Target, a putative bacterial pterin-4-alpha-carbinolamine dehydratase: MSDILDKNEIKENLDSLDGWIIKNNLLYKKFSFKTFMNAFSFMNIIADQSEKVDHHPKIINEYSTVEIELFTHSSSSITDKDFSLAKFIDNIYEEIFS

Starting minibinder, 91 residues: MSLKEEMEKAVKEVADALEEHKDEIIIKDIRLKRDGTVSIRFRISDDDEEDEIKVKFKDASFSEVLDFVKSLFKELKARGIKGDDIRFIYD

Backbone model:
């Protein structure tokens, strides 16, 4: 079954998230942390989940910030896999800040 | 040699290589490829050409290679190699 989303579905999924945008046709969010070590702990958790679900974001870390770009290359589009991982990432961000 | 020992040795070797020009070096980014290759892209000041150090760890998980990158970044900082703008990129 195709996991490709139409424009309305993308908008609905995007509206259900906090602070994610479409940037250069990629699902994008930038996260800030108090420390470098917190940023790396965040990335480690994302890495474990990415391997578990076999879906990998582009991750850009600069000291205590992390930028996440999500895209499904096999479909050349943003899919439900991207939104599912975005939701997971938001959840762990809230947990790390707690 | 265990994976951990290989990574510790690689941290030292990469840091040694970059330290040679630490006052002139501009590290562009550190990239982790899906095949486990870590690529450190840099240039020496006044030179427009980028150079690259590549390290690959057989059978390392993404999380293990990420830990290597973390260790490398900490080592570069400890040696005073300019690193505030270093970007780590998993792509």
């Amino acid at each position: 079954m195709s996991d490709i989303l139409d424009k309305n579905e993308i908008k609905e999924n995007l509206d259900s998230l906090d602070g994610w945008i479409i940037k250069n046709n990629l699902l994008y969010k930038k996260f800030s942390f108090k420390t470098f070590m917190n940023a790396f702990s965040f990335m480690n958790i994302i890495a474990d989940q990415s391997e578990k679900v076999d879906h990998h974001p582009k991750i850009i870390n600069e000291y205590s910030t992390v930028e996440i770009e999500l895209f499904t290359h096999s479909s050349s589009s943003i899919t439900d896999k991207d939104f599912s991982l975005a939701k997971f990432i938001d959840n762990i961000y809230e947990e790390i800040f707690s | 040699m265990s994976l951990k020992e290989e990574m510790e040795k690689a941290v030292k070797e990469v840091a040694d290589a970059l330290e040679e020009h630490k006052d002139e070096i501009i590290i562009k980014d550190i990239r982790l490829k899906r095949d486990g290759t870590v690529s450190i892209r840099f240039r020496i000041s006044d030179d427009d050409e980028e150079d690259e150090i590549k390290v690959k760890f057989k059978d390392a998980s993404f999380s293990e290679v990420l830990d290597f990158v973390k260790s490398l970044f900490k080592e570069l900082k400890a040696r005073g190699i300019k690193g505030d703008d270093i970007r780590f990129i998993y792509d």

The site had two parts. Binder helix 2 lay against a helical face of the target, from hydrophobic F36, M37 and F40 to A47 and E51. Binder strand 4 paired with a target strand through backbone hydrogen bonds to I59 and N61. All structures and binding effects described here came from prediction, not measurement. Each mutant was made from the template, the best binder up to that point.

## Mutant 1: I89A

In this binder, I89A sharply reduced predicted binding. On strand 4, I89 had rested against target I60, and the mutant could not be placed reliably on the target. Alanine was probably too small to supply that hydrophobic contact.

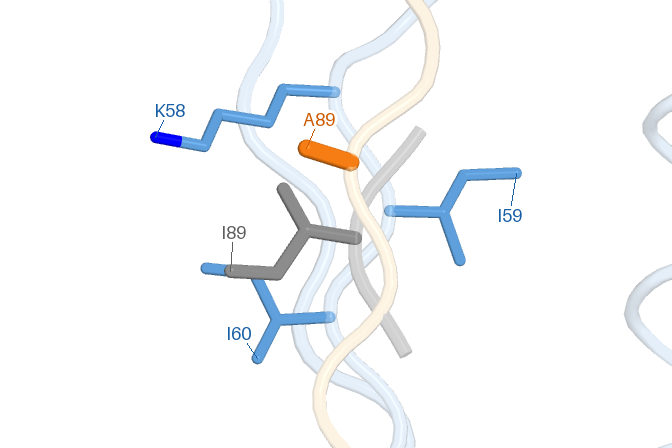
I89A beside target K58, I59 and I60, with the old side chain gray, the new one orange and target residues blue. Here and below, any dashes link polar atoms that lie close in one sampled model; only those that persist from model to model count as bonds in the text.

## Mutant 2: F73M

The swap F73M improved predicted affinity and entered the template. On helix 2, F73 had touched target F36, whereas methionine reached both F36 and F40, perhaps because a flexible chain fitted the two rings better. Binder K74 also gained target F36, while binder F62 lost target I59.

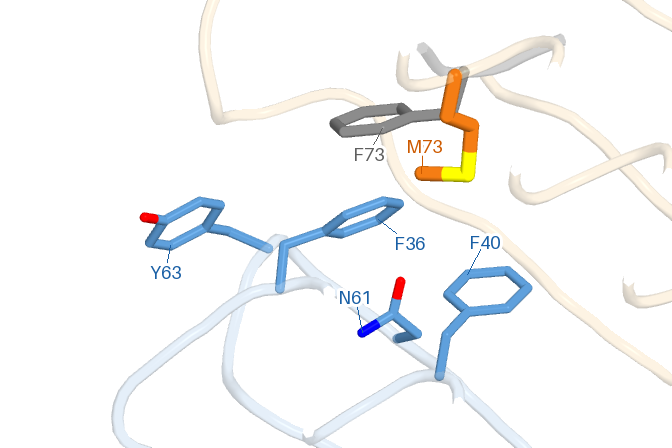
F73M with target F36, F40, N61 and Y63.

## Mutant 3: D84E+D91N

In short, the prediction for D84E+D91N was much worse. Loop residue 84 only grazed target Y63 either way. N91 stayed against target K58 but lost aspartate's salt bridge, and helix 2 lost contacts with target F36 and F40. The missing charge was a plausible cause, though neither swap was tried alone.

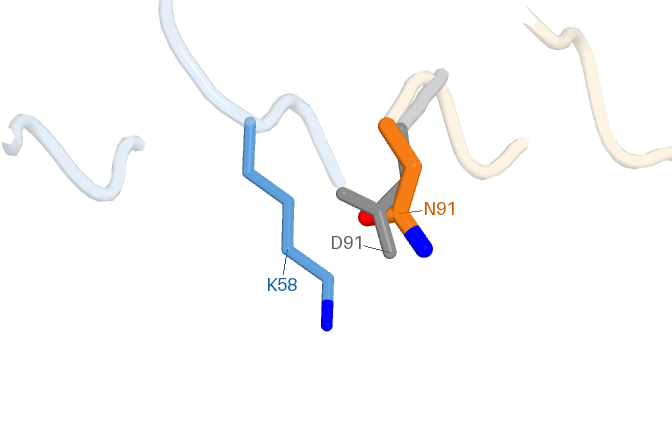
D91N next to target K58.

## Mutant 4: R34F

Here R34F greatly reduced modelled binding. The loop arginine had only brushed target H56 and P57, and phenylalanine settled against H56. However, binder D67 lost its hydrogen bond to target N44, and binder K70 and M73 lost target F36 and F40, respectively. The local gain apparently came at the expense of helix 2.

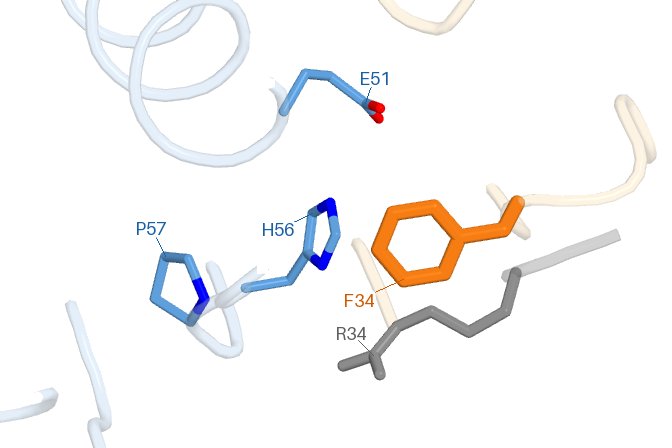
R34F with target E51, H56 and P57.

## Mutant 5: K70N+I89V

The pair K70N+I89V severely weakened predicted affinity. K70 had stretched across target F36, M37 and F40, and I89 had covered target I60. No dependable complex emerged. Both swaps removed nonpolar surface, so either could have been responsible.

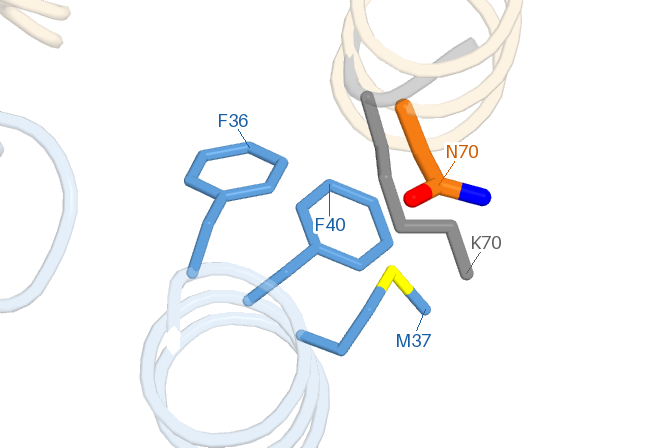
K70N with target F36, M37 and F40.

## Mutant 6: R87V

The computed verdict on R87V was far worse. On strand 4, valine still touched target E62 but could not replace arginine's salt bridge, suggesting that the charge mattered. Helix 2 also lost contacts with target F36, F40 and N44, although binder F62 regained target I59.

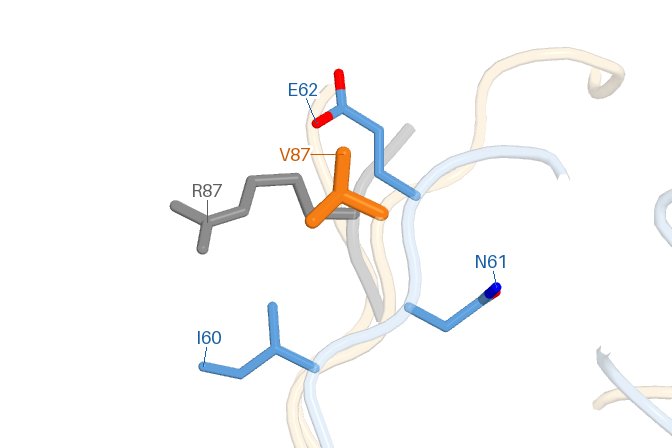
R87V with target I60, N61 and E62.

## Mutant 7: F62L+I86L

In this binder, F62L+I86L boosted predicted binding, and both swaps joined the template. On helix 2, L62 kept phenylalanine's contacts with target A47 and E51 but gave up H56. Loop residue 86 still only skirted target N61, E62 and Y63. The contacts did not explain the gain or show which swap supplied it.

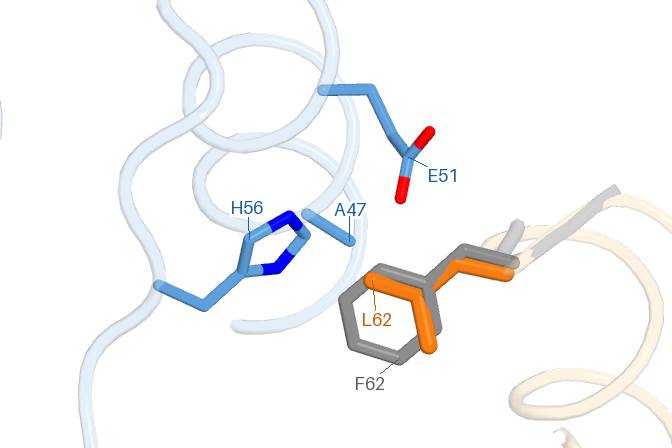
F62L with target A47, E51 and H56.

## Mutant 8: D29E+R87V

With D29E+R87V, expected affinity fell steeply. Residue 29, on strand 1, had no lasting target contact in either form. R87 had lain against target E62, whereas valine merely grazed I60 and N61, and helix 2 again lost contacts. R87V had been damaging alone, making it the likelier cause.

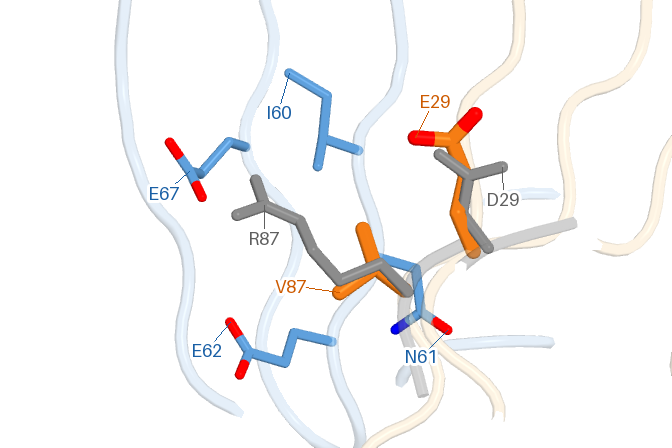
R87V and D29E with target I60, N61, E62 and E67.

## Mutant 9: L62V+F88R

Put briefly, L62V+F88R was predicted to be far worse. L62 had touched target A47 and E51, while F88, on strand 4, had contacted target M43 and paired with the backbone of N61. The mutant had no convincing bound arrangement. A charge near M43 may have been costly, as may the shorter side chain at 62.

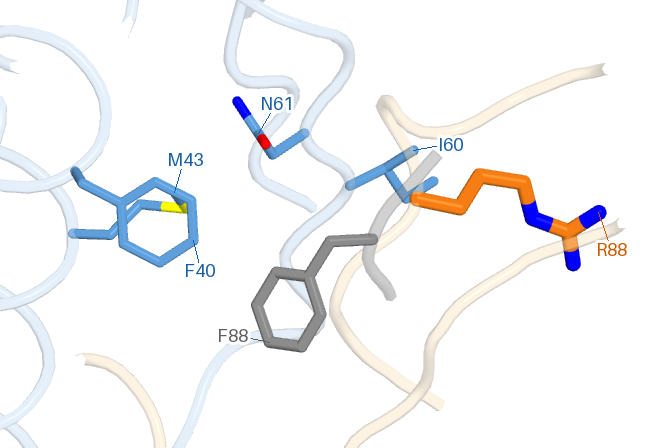
F88R laid onto the template's pose, with target F40, M43, I60 and N61.

## Mutant 10: L62I+K70R

Together, L62I+K70R strongly reduced computed binding. R70 kept lysine's contacts with target F36, M37 and F40, but I62 lost target E51 and scarcely reached A47. Hydrogen bonds to target N44 and H56 also disappeared. Isoleucine, branched near the backbone, may have suited this helical position poorly, though K70R could have contributed.

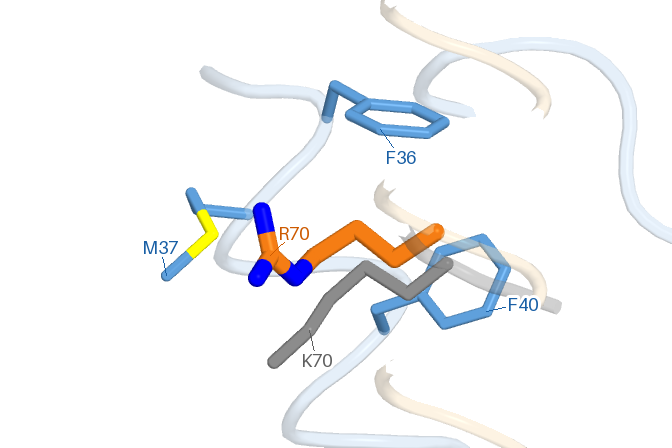
K70R with target F36, M37 and F40.

## Mutant 11: F42Y

The swap F42Y weakened predicted affinity. Neither residue at this strand 2 position made sustained contact with the target, so the interface offered no explanation. The added hydroxyl might have disturbed the binder's own packing.

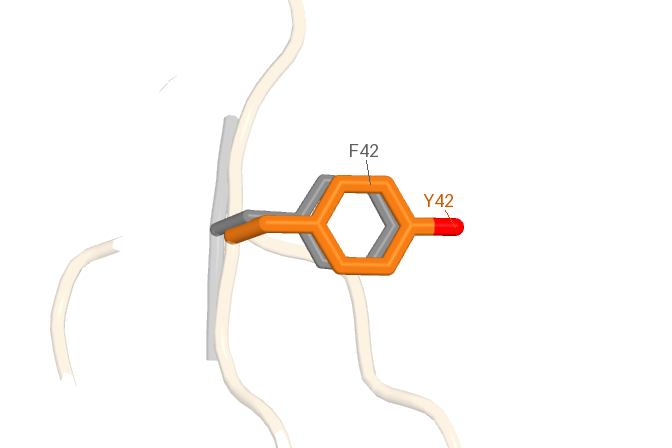
F42Y, with no target residue near enough to draw.

## Mutant 12: L62G+D84F

The prediction for L62G+D84F came out much worse. L62 had met target A47 and E51, and D84 had rested on target Y63. The mutant's placement was uncertain. Glycine removes the side chain and tends to destabilize helices, a likely cost that could not be separated from the loop swap.

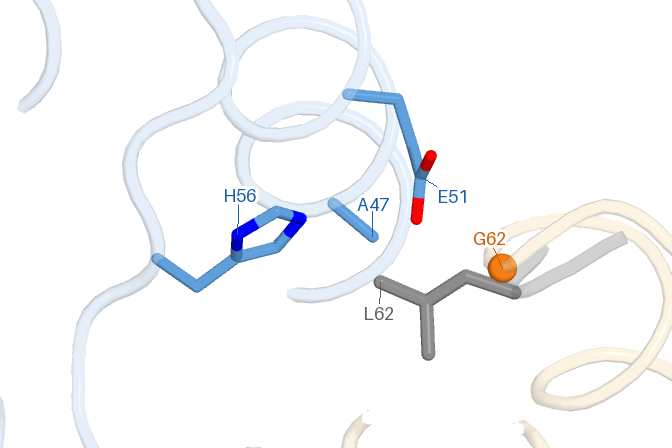
L62G with target A47, E51 and H56.

## Mutant 13: I40V+K74L

In this binder, I40V+K74L boosted modelled binding, and the mutant became the template. Residue 40, on strand 2, stayed off the interface. On helix 2, K74 had touched target F36 and M37, while leucine touched only F36. An uncharged side chain may have suited that greasy patch, but I40V could also have helped from within the binder.

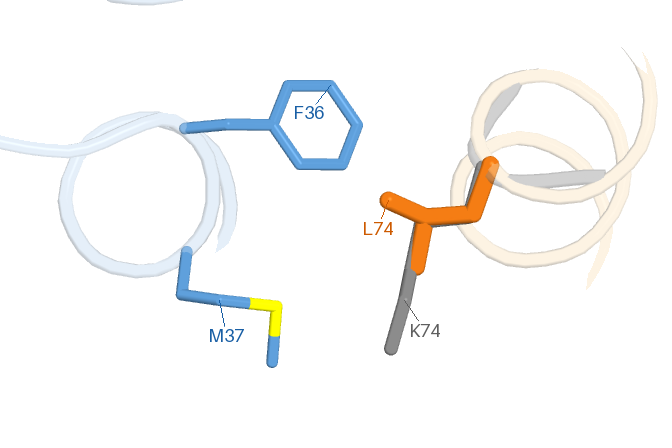
K74L with target F36 and M37.

## Mutant 14: R34M+D84R

The pair R34M+D84R greatly weakened expected affinity. In this template, R34 hydrogen-bonded to the backbone of target H56 and P57. Methionine still touched H56, but its side chain could donate no such bonds. R84 lost aspartate's contact with target Y63, and binder S63 lost its hydrogen bond to target D48. Either loop swap could have mattered.

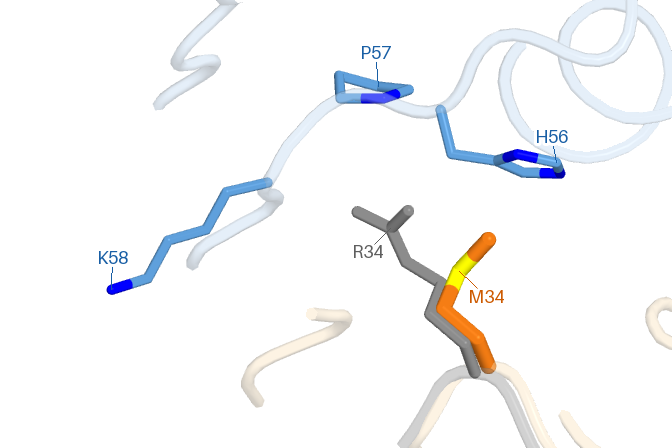
R34M with target H56, P57 and K58.

## Mutant 15: L62Q+L74Y

In sum, L62Q+L74Y was computed to be far worse. Y74 reached target M37 as well as F36, but Q62 kept only target E51, and binder R34 and Y90 each lost an interaction with target H56. A polar amide may have been a poor partner for target A47, although its effect was not isolated.

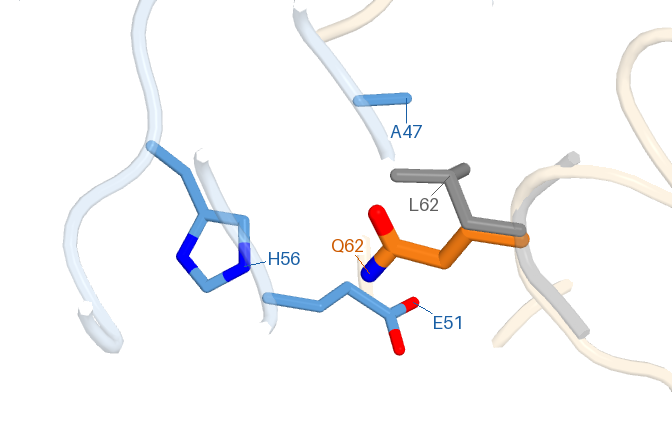
L62Q with target A47, E51 and H56.

## Mutant 16: D85E+L86F

Here D85E+L86F cut predicted binding sharply. In the loop before strand 4, D85 had hardly reached target E62, whereas the longer glutamate pressed against it, probably causing repulsion. F86 only brushed target N61, and binder D84 lost target Y63, so the bulkier ring may have shared the blame.

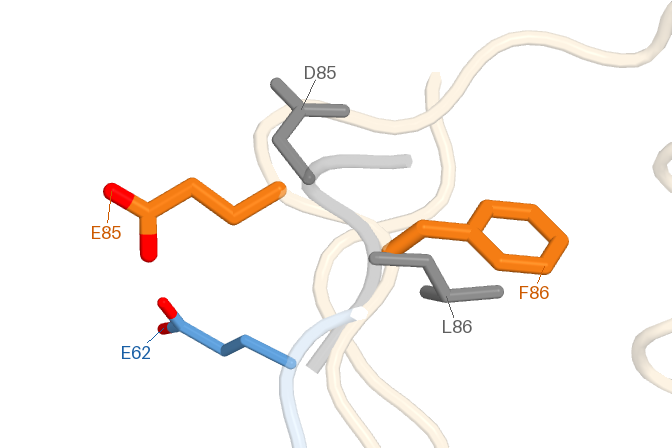
D85E and L86F with target E62.

## Mutant 17: L62K+I89Y

With L62K+I89Y, modelled affinity weakened. Y89 kept the contact with target I60, while K62 touched target E51 but lost A47. Elsewhere, binder S63 switched from target D48 to N44, binder Y90 shifted its packing from target H56 to A47, and binder R34 lost its hydrogen bond to H56. An opposite charge beside E51 was apparently not enough to offset these changes.

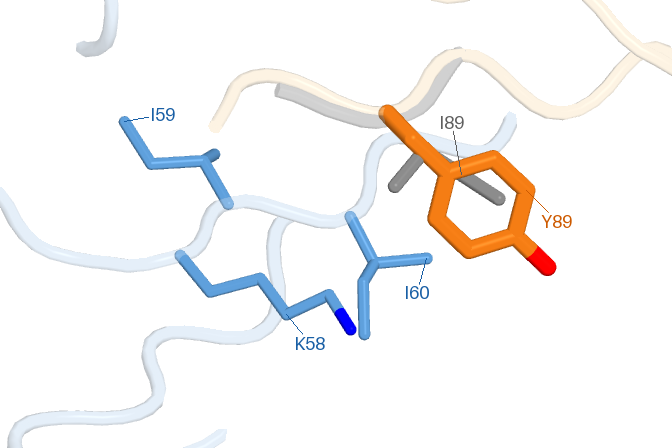
I89Y with target K58, I59 and I60.

## Mutant 18: F88S

The predicted result of F88S was far worse. F88 had lain against target M43 and N61, and with serine no trustworthy complex was found. Serine can make the same backbone hydrogen bond, so the loss pointed to the large hydrophobic ring, which may also have supported the binder's fold.

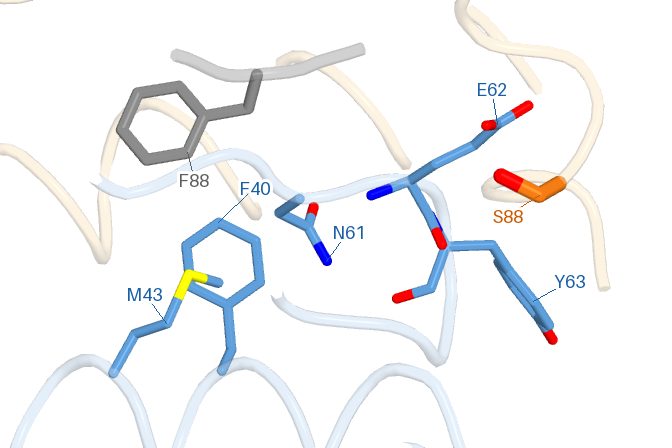
F88S laid onto the template's pose, with target F40, M43, N61, E62 and Y63.

## Mutant 19: M73Q+L86E

In this binder, M73Q+L86E greatly reduced computed binding. Q73 kept target F36 but lost F40, and E86 made only glancing contact with target N61 and E62. A polar group on the aromatic patch and an acid near E62 were both plausible costs.

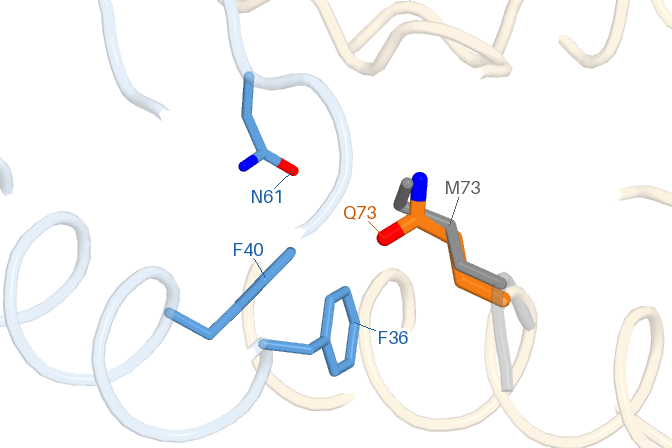
M73Q with target F36, F40 and N61.

## What the target wanted

The best design was mutant 13, carrying I40V+F62L+F73M+K74L+I86L, and it was predicted to bind far better than the start.

Final sequence: MSLKEEMEKAVKEVADALEEHKDEIIIKDIRLKRDGTVSVRFRISDDDEEDEIKVKFKDASLSEVLDFVKSLMLELKARGIKGDDLRFIYD

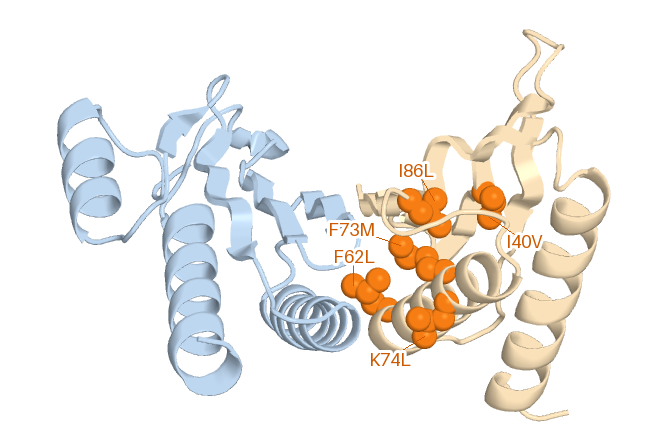
The final complex, with the target pale blue, the binder pale orange and side chains that differ from the start as orange spheres.

On helix 2, the predictions favored nonpolar surface over target F36, M37 and F40, supplied by L66, V69, M73, L74 and the long chain of K70. Methionine outperformed phenylalanine at 73, the only gain traced to a single swap. Leucine was favored at 62, against target A47 and E51, though every swap there had a companion. Binder S63 and D67 added hydrogen bonds to target D48 and N44.

On strand 4, the predictions favored backbone pairing through F88 and Y90, with large hydrophobic side chains at 88 and 89. Complementary charges flanked them, binder R87 facing target E62 and binder D91 facing target K58, while binder R34 donated hydrogen bonds to the target's H56 and P57 backbone. The clearest things to avoid were small residues at 88 or 89 and hydrophobic replacements for R34 or R87. Paired swaps also argued, less firmly, against polar residues at 62 or 73, glycine or beta-branching at 62, and glutamate near target E62.